# Reshaping a nanobody against a bacterial ester cyclase

The surface we are looking at belongs to a bacterial ester cyclase. The nanobody covered a stretch of its strands, the neighbouring loops and the side of a helix. Every structure and outcome you will meet was computed, and none was measured.

The target: MSKNKELVAKWFDSVWGANYNPEVIRELAADDIFFHYPMHGEFRGPEAVIAMLSDFRESFEDLNFWATGELIEEGNKVVATWDGGGTHTGKAFTESPFGGPLPANSGKVIRFTGTTIIEIENGKVKSEVGQEGAIDALLQMGLVQKTS

The starting nanobody: QVQLVESGGGLVQAGGSLRLACIASGRTSDILLMAWFRQAPGKEREFVAAINLRRGRIYYGESVKGRFTISRDNAKNTVYLQMNRLKPEDTAVYFCAADIPIPATSGSRGPSYFWGQGTQVTVSS

Modelled complex:
């Protein structure tokens, strides 16, 4: 596995995996990291990213995402397709620009997929931009309904 | 692969108690969370209780808080639901569930979330 893929594998596990680790995020994030997911919004800098992740995981304590295939590398960019989710056993989920709030401890189980591009510069994660199948998660949480 | 088997359901009079057990077998060492859900006829599935097996944190749905207690024995593979002061509204099929995290670079397509077959609890007035 290339150096960039090894860095991204460690990063992804610390950010989205079962082994959430803010200290690894601080170590590997560029000071000016850009981080964006439609479901969560836009964040800049490591502490804003950690705050969002910690808040999300206070709602979904069993949160876990994983890559569903080999990491794809082109130049300084690494792409992952992923799957995952969790169970809403914690506090109200209010960290979405597209929906909410999901009332506390609703018990909703979410499972959805997506694709994420991570850019590496000078051995640091410079950006993470994802496109998730958020409509699946929103439907599962009952935050949106199909029109009929 | 994990299999979940519920037991302890039955018929009980209002005000009574029941203790449900959920026994996990198979690849149980990786279970992060075990939970109880219930579903009454014509109703949506309702969250009852959960325990995070890694940290020991416990969660309850609002409708059962104060009356139901989730616990585990010294073996990590079994969780219990002690149901006290039962009401007819508690009548439902009770399901056990388990969440097993998948490693971040596994390439797996799952599943990561497993369900038991359910056990019937009927509370008569």
């Amino acid at each position: 596995m290339s150096k960039n893929k090894e860095l991204v594998a460690k990063w992804f596990d610390s950010v989205w995996g079962a082994n959430y680790n803010p200290e690894v995020i601080r170590e590997l994030a560029a000071d000016d990291i850009f981080f964006h997911y439609p479901m969560h919004g836009e964040f800049r800098g490591p502490e804003a990213v950690i705050a969002m992740l910690s808040d999300f995981r206070e709602s979904f304590e069993d949160l876990n995402f994983w890559a569903t295939g080999e990491l794809i590398e082109e130049g300084n960019k690494v792409v992952a397709t992923w799957d995952g989710g969790g169970t809403h056993t914690g506090k109200a989920f209010t960290e979405s620009p597209f929906g909410g709030p999901l009332p506390a401890n609703s018990g909703k189980v979410i499972r959805f997929t997506g694709t994420t591009i991570i850019e590496i510069e000078n051995g640091k994660v410079k950006s993470e931009v994802g496109q998730e199948g958020a409509i699946d998660a929103l439907l599962q949480m009952g935050l949106v309904q199909k029109t009929s | 692969q994990v299999q979940l088997v519920e037991s302890g359901g039955g018929l009980v009079q209002a005000g009574g108690s029941l203790r449900l057990a959920c026994i996990a077998s198979g690849r149980t060492s990786d279970i992060l969370l075990m939970a109880w859900f219930r579903q009454a006829p014509g109703k949506e599935r309702e969250f009852v209780a959960a325990i995070n097996l890694r940290r020991g944190r416990i969660y309850y749905g609002e409708s059962v808080k104060g009356r139901f207690t989730i616990s585990r024995d010294n073996a990590k593979n079994t969780v219990y639901l002690q149901m006290n002061r039962l009401k007819p509204e508690d009548t439902a099929v009770y399901f056990c569930a388990a969440d097993i995290p998948i490693p971040a670079t596994s390439g797996s397509r799952g599943p990561s979330y497993f369900w038991g077959q359910g056990t019937q609890v009927t509370v008569s007035s």

Numbering runs sequentially along each chain, without an antibody scheme. Replacements were all in the binder, and each design was compared with the working design, the best so far.

## Leucine 33 to isoleucine, alanine 50 to valine, aspartate 99 to serine

Leu33 in CDR1 and Asp99 in CDR3 lay against target Asp62, while Ala50 in CDR2 grazed target Thr89. The predicted outcome was a large loss of binding. No reliable pose emerged, so we cannot single out a cause.

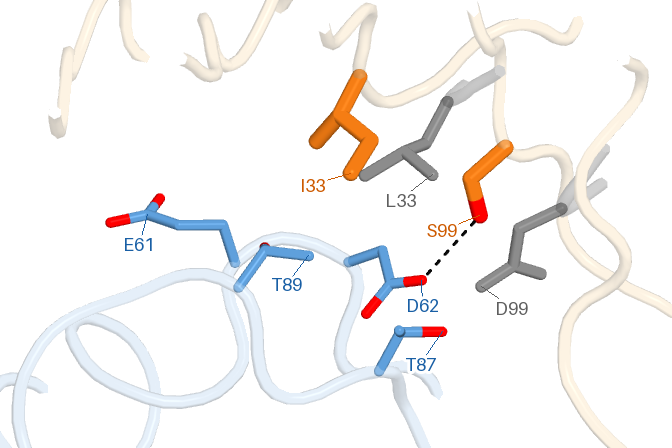
Aspartate 99 to serine and leucine 33 to isoleucine near target Asp62, with old side chains gray, new ones orange and target residues blue. These views use one predicted model apiece and draw its polar contacts as dashes; the text follows the consensus of the predictions, so the two can differ.

## Glycine 110 to glutamine, serine 112 to tyrosine

In CDR3, Gly110 brushed target Arg111 and Ser112 rested on target Trp66. The modelled interface bound worse. Gln110 stayed peripheral, while Tyr112 hydrogen-bonded to the target backbone at Asp62 and Gly85. Binder Pro101 left target Asn64, so the added bulk may have shifted the loop.

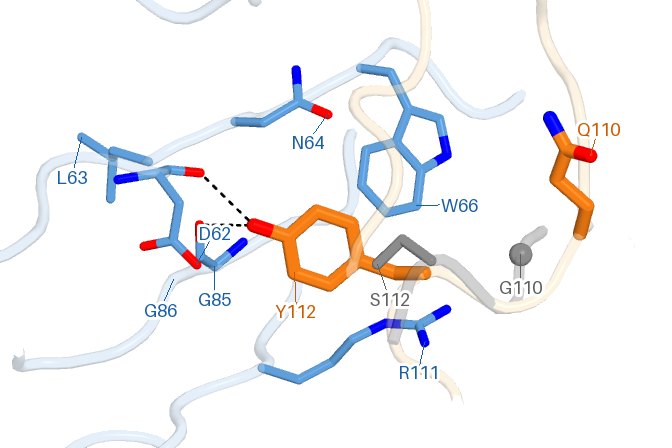
Serine 112 to tyrosine and glycine 110 to glutamine, with target Asp62, Trp66 and Arg111.

## Isoleucine 102 to arginine

Ile102 in CDR3 packed against target Trp66, its backbone bonding to target Asn64. With arginine there, expected binding fell sharply. The complex had no convincing arrangement; a compact hydrophobic group probably suited that ring better than a long, charged one.

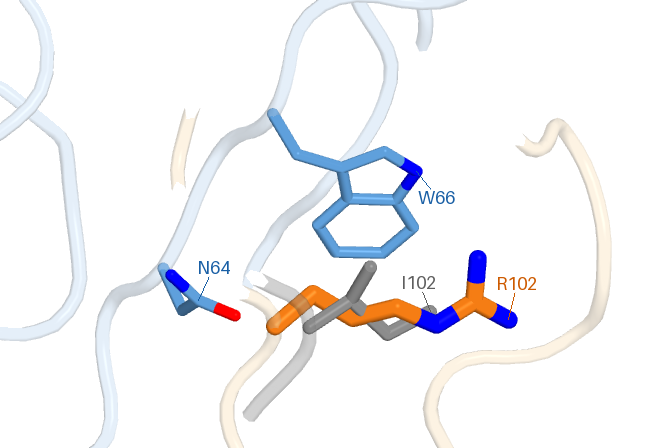
Isoleucine 102 to arginine beside target Asn64 and Trp66.

## Glycine 107 to tyrosine, arginine 109 to proline

In CDR3, Gly107 paired backbone to backbone with target Ala67, and Arg109 skimmed target Arg111. The predicted grip loosened. Tyr107 kept the pairing and reached target Gly69 and Glu70, while Pro109 grazed target Trp66. Either replacement might have restricted the loop's shape.

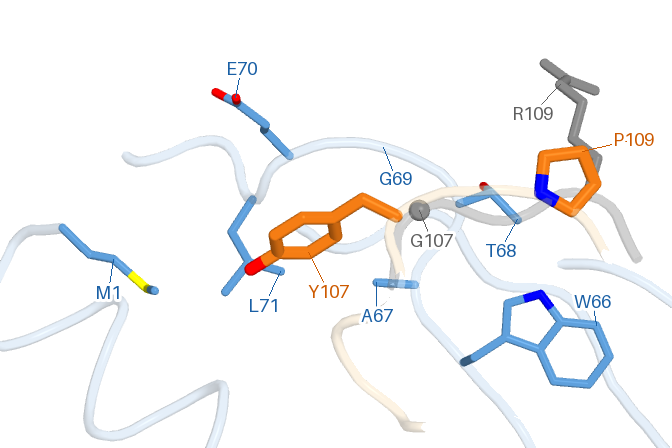
Glycine 107 to tyrosine and arginine 109 to proline along target Trp66 to Leu71.

## Alanine 50 to valine, isoleucine 102 to valine

Ala50 only brushed target Thr89, whereas Ile102 leaned on target Trp66. Against the working design, the computed result was a heavy loss. No dependable pose remained. Shortening Ile102 may have cost packing, but Val50 could equally have been responsible.

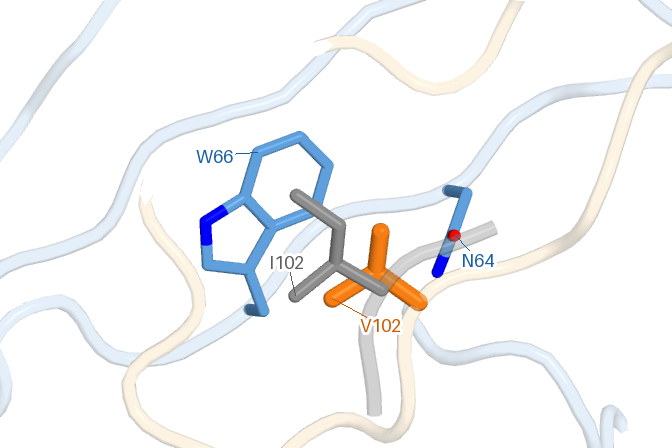
Isoleucine 102 to valine near target Asn64 and Trp66.

## Arginine 57 to glutamate, glycine 107 to serine, tyrosine 113 to leucine

Arg57 in CDR2 formed a salt bridge with target Glu61, and Gly107 paired with target Ala67. Tyr113 in CDR3 hydrogen-bonded to target Thr87 and packed against target Val109. This design was predicted to bind far worse. Its placement was uncertain, with charge repulsion and the missing tyrosine both plausible causes.

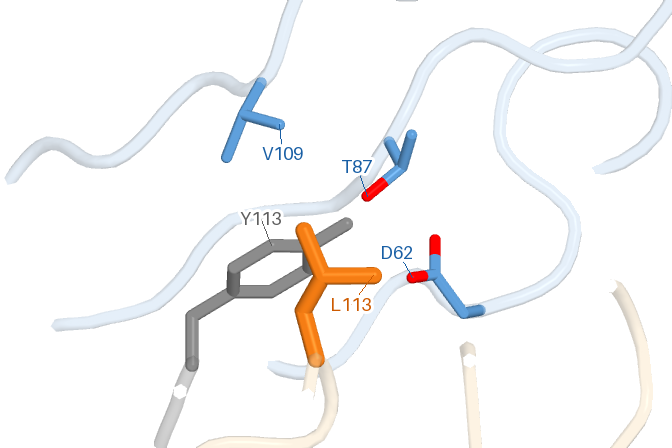
Tyrosine 113 to leucine beside target Thr87 and Val109.

## Leucine 32 to asparagine, alanine 104 to arginine, tyrosine 113 to asparagine

Leu32 in CDR1 touched target Asp62. Ala104 in CDR3 met target Asp13 and paired with target Ala67's backbone, while Tyr113 held target Thr87 and Val109. Taking on all three brought a steep predicted loss. No settled pose emerged, though arginine may have been too large for alanine's space.

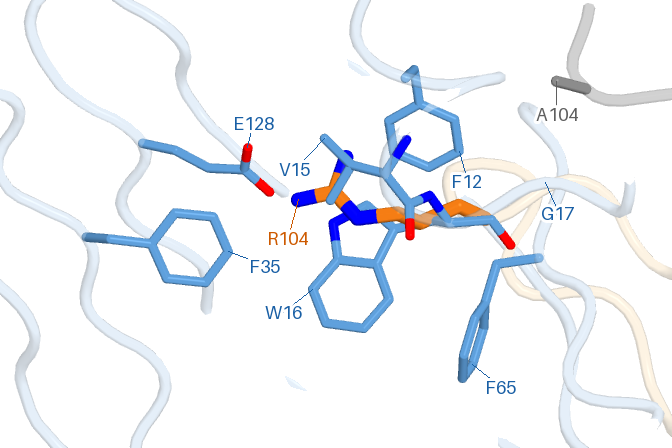
Alanine 104 to arginine, laid onto the earlier pose, near target Phe12, Trp16 and Phe65.

## Arginine 55 to aspartate

Arg55 in CDR2 made only glancing contact with target Glu61. The modelled grip loosened greatly. No trustworthy pose survived, perhaps because aspartate repelled the glutamate. Charge can matter even where contact is slight.

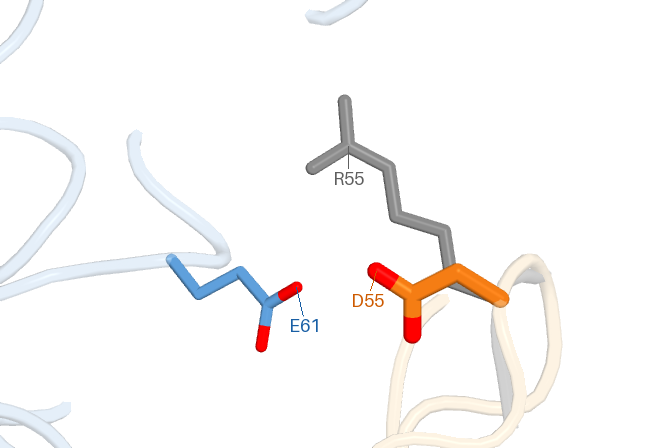
Arginine 55 to aspartate, laid onto the earlier pose, beside target Glu61.

## Serine 106 to valine, glycine 110 to serine

In CDR3, Ser106 skimmed target Trp66 and Ala67, and Gly110 skimmed target Arg111. The predicted outcome was a large loss. The binder found no clear position, which such light contacts did not explain.

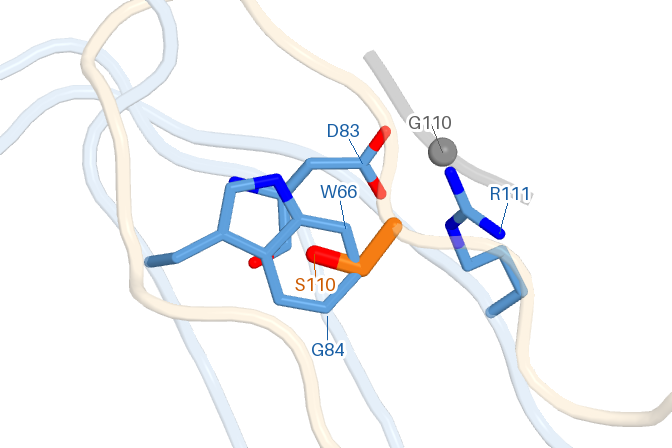
Glycine 110 to serine, laid onto the earlier pose, near target Trp66 and Arg111.

## Arginine 57 to lysine, isoleucine 102 to arginine, serine 108 to threonine

Arg57 bridged to target Glu61. Ile102 packed against target Trp66, to which the backbone of CDR3's Ser108 also bonded. The computed interface bound far worse. It lacked a reliable pose, and Arg102, already damaging alone, could have accounted for that.

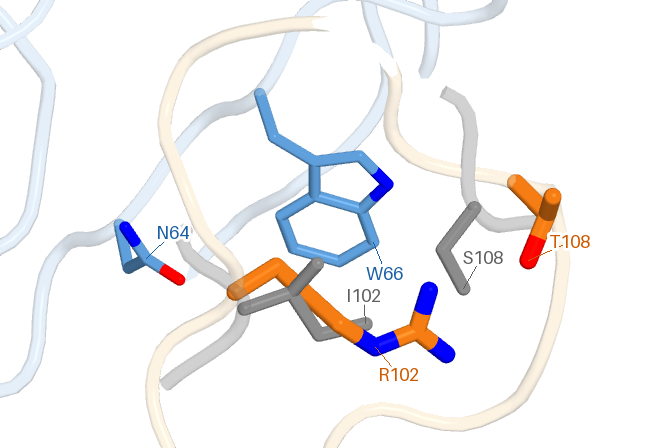
Isoleucine 102 to arginine and serine 108 to threonine, with target Asn64 and Trp66.

## Glycine 107 to threonine

Gly107 shared a backbone hydrogen bond with target Ala67. With threonine, expected binding declined. Thr107 touched target Gly69 but lost that bond. Since tyrosine and serine also appeared in poorer designs, this position probably favored having no side chain.

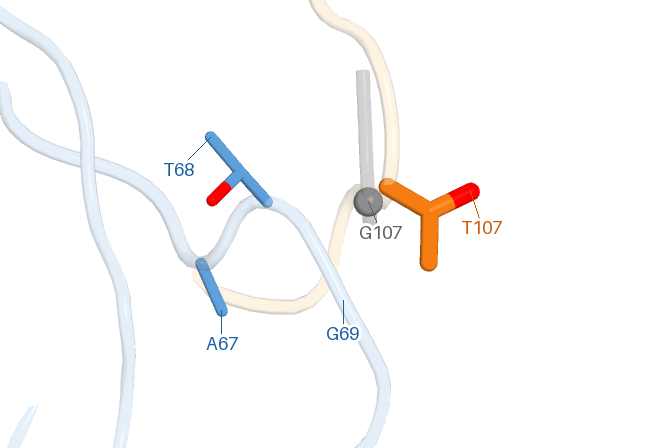
Glycine 107 to threonine beside target Ala67, Thr68 and Gly69.

## Isoleucine 100 to valine, arginine 109 to threonine

In CDR3, Ile100 had no lasting target contact, and Arg109 just reached target Arg111. The predicted grip tightened, and this became the working design. Val100 remained out of contact, while Thr109 settled against target Thr68. That packing may have helped, although neither replacement was tested alone.

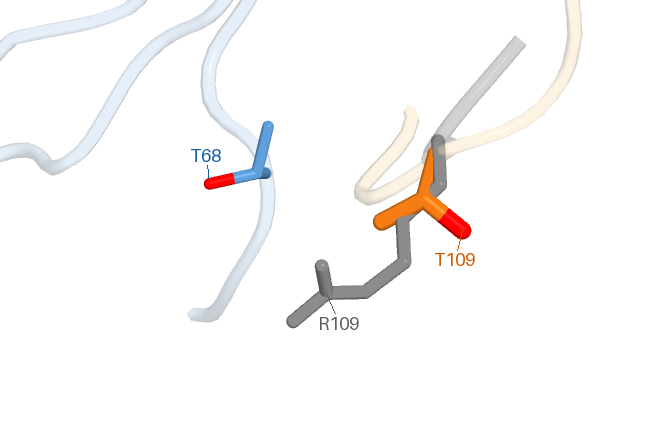
Arginine 109 to threonine beside target Thr68.

## Aspartate 99 to asparagine

Asp99 pressed against target Asp62, putting two negative charges together. The computed outcome was a gain, and we carry it forward. Asn99 hydrogen-bonded to both the side chain and backbone of Asp62. The amide likely replaced repulsion with well-placed bonds; serine had also removed the charge, but its companion replacements obscured its effect.

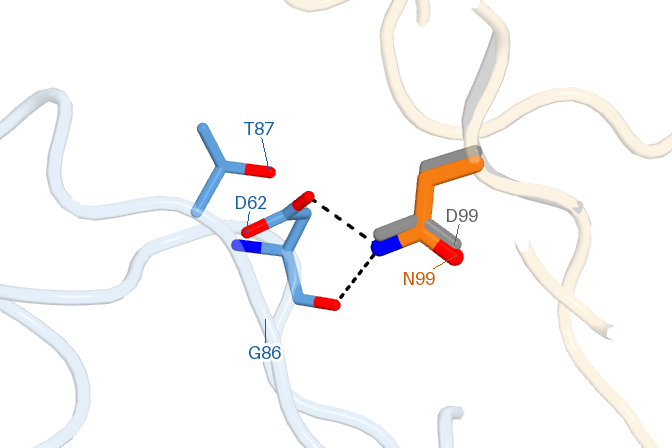
Aspartate 99 to asparagine, with target Asp62, Gly86 and Thr87.

## Arginine 57 to lysine, proline 101 to alanine, threonine 109 to arginine

Arg57 bridged to target Glu61, Pro101 in CDR3 rested on target Ala18, and Thr109 met target Thr68. The modelled interface bound far better, making this the working design. Lys57 and Ala101 touched the target only lightly, while the restored Arg109 kept contact with Thr68. These contacts did not explain the gain, though removing proline may have relaxed the loop.

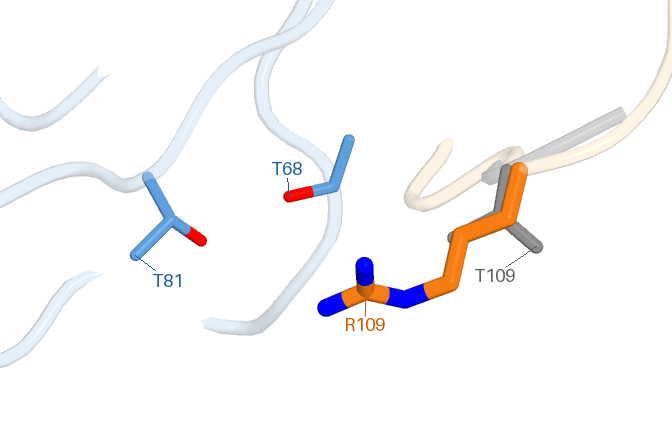
Threonine 109 to arginine near target Thr68 and Thr81.

## Tyrosine 113 to arginine

Tyr113 still bonded to target Thr87 and lay against target Val109. With arginine in its place, predicted binding dropped steeply. No credible pose remained. Like leucine and asparagine earlier, arginine lacked the ring and hydroxyl that apparently suited this spot.

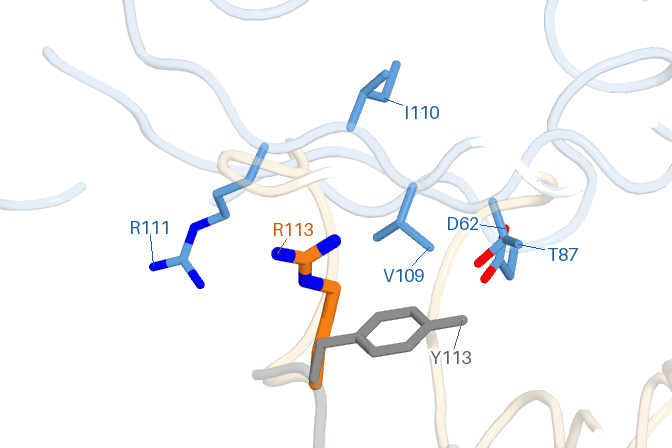
Tyrosine 113 to arginine, laid onto the earlier pose, near target Thr87, Val109 and Arg111.

## Serine 106 to glutamine

Ser106 lightly touched target Trp66 and Ala67. The expected grip neither tightened nor loosened appreciably, so serine stayed. Gln106 bonded to target Glu70 and, through its backbone, to Ala67, while binder Phe47 lost contact with the target's own Ser106. Exposed hydrogen bonds may have offered little advantage over water.

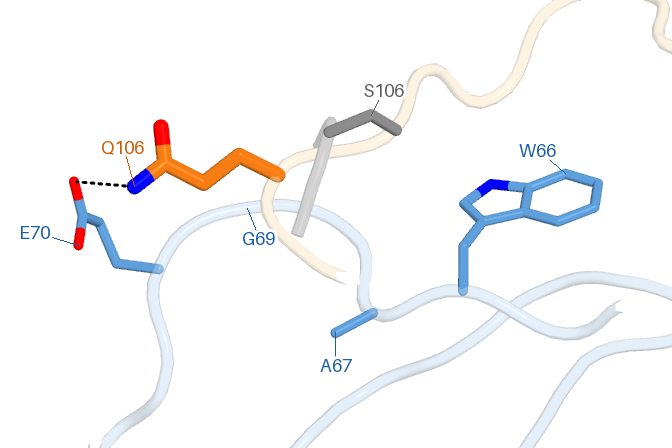
Serine 106 to glutamine, with target Trp66, Ala67 and Glu70.

## Leucine 32 to tyrosine, arginine 54 to asparagine, glycine 110 to serine

Leu32 lay against target Asp62 and Asn64. Arg54 in CDR2 bonded to target Ala18's backbone, and Gly110's backbone bonded to target Arg111. The predicted result was a large loss. Tyr32 traded Asn64 for Ala18, and both hydrogen bonds disappeared. Any of these changes could have contributed.

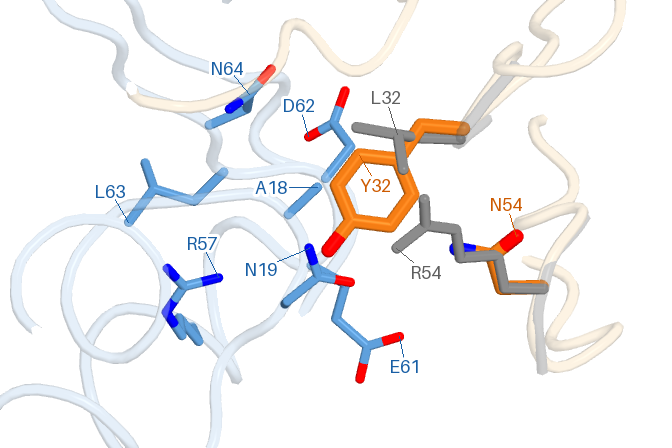
Leucine 32 to tyrosine and arginine 54 to asparagine near target Ala18, Asp62 and Asn64.

## Alanine 50 to glycine

Ala50 grazed target Thr89. The computed interface bound about the same, and alanine stayed. Gly50 made no steady contact, but binder Leu33 reached target Thr87 and Thr89, perhaps compensating for the missing methyl group.

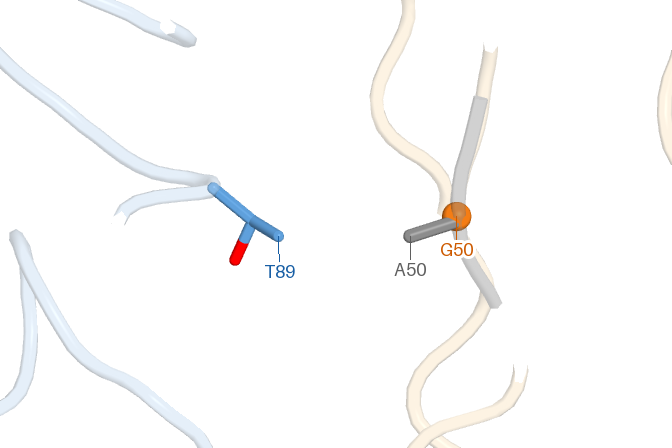
Alanine 50 to glycine beside target Thr89.

## The resulting nanobody

The best design carried arginine 57 to lysine, aspartate 99 to asparagine, isoleucine 100 to valine and proline 101 to alanine, with position 109 back at arginine. It had a confidently modelled interface and was predicted to bind far better than the start.

Its sequence: QVQLVESGGGLVQAGGSLRLACIASGRTSDILLMAWFRQAPGKEREFVAAINLRRGKIYYGESVKGRFTISRDNAKNTVYLQMNRLKPEDTAVYFCAANVAIPATSGSRGPSYFWGQGTQVTVSS

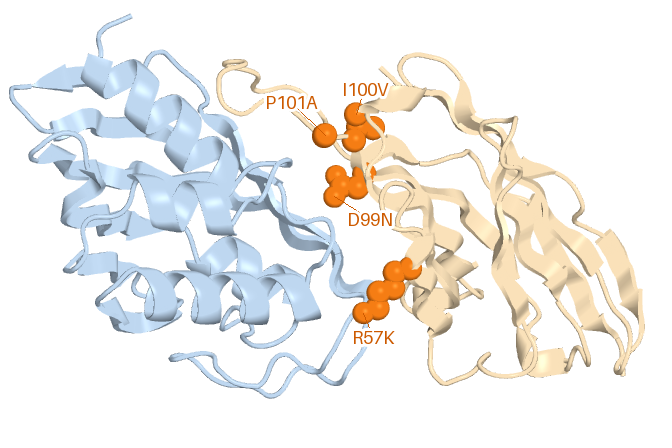
The whole final complex, target pale blue and binder pale orange, with side chains that differ from the start as orange spheres.

## What this target wants

So what did the predictions favor? CDR3 carried much of the interface, following the target from Asn64 to Ala67 through backbone hydrogen bonds at binder positions 102, 104, 107 and 108. The favored side chains were hydrophobic isoleucine at 102 against target Trp66, and tyrosine at 113 against target Thr87 and Val109. Glycine suited 107, and small residues at 104 and 110 remained the cautious choice, although those two were never changed alone.

At the target's acidic Glu61 and Asp62, the predictions favored a neutral amide at binder position 99 and arginine at 55, which finally formed a salt bridge with Glu61. Binder Tyr59 also bonded to Glu61, and framework Phe47 covered the target's Asn105 to Gly107.

The models argued against acids facing that acidic pair, arginine at binder positions 102 or 113, and bulk added merely to make more contacts.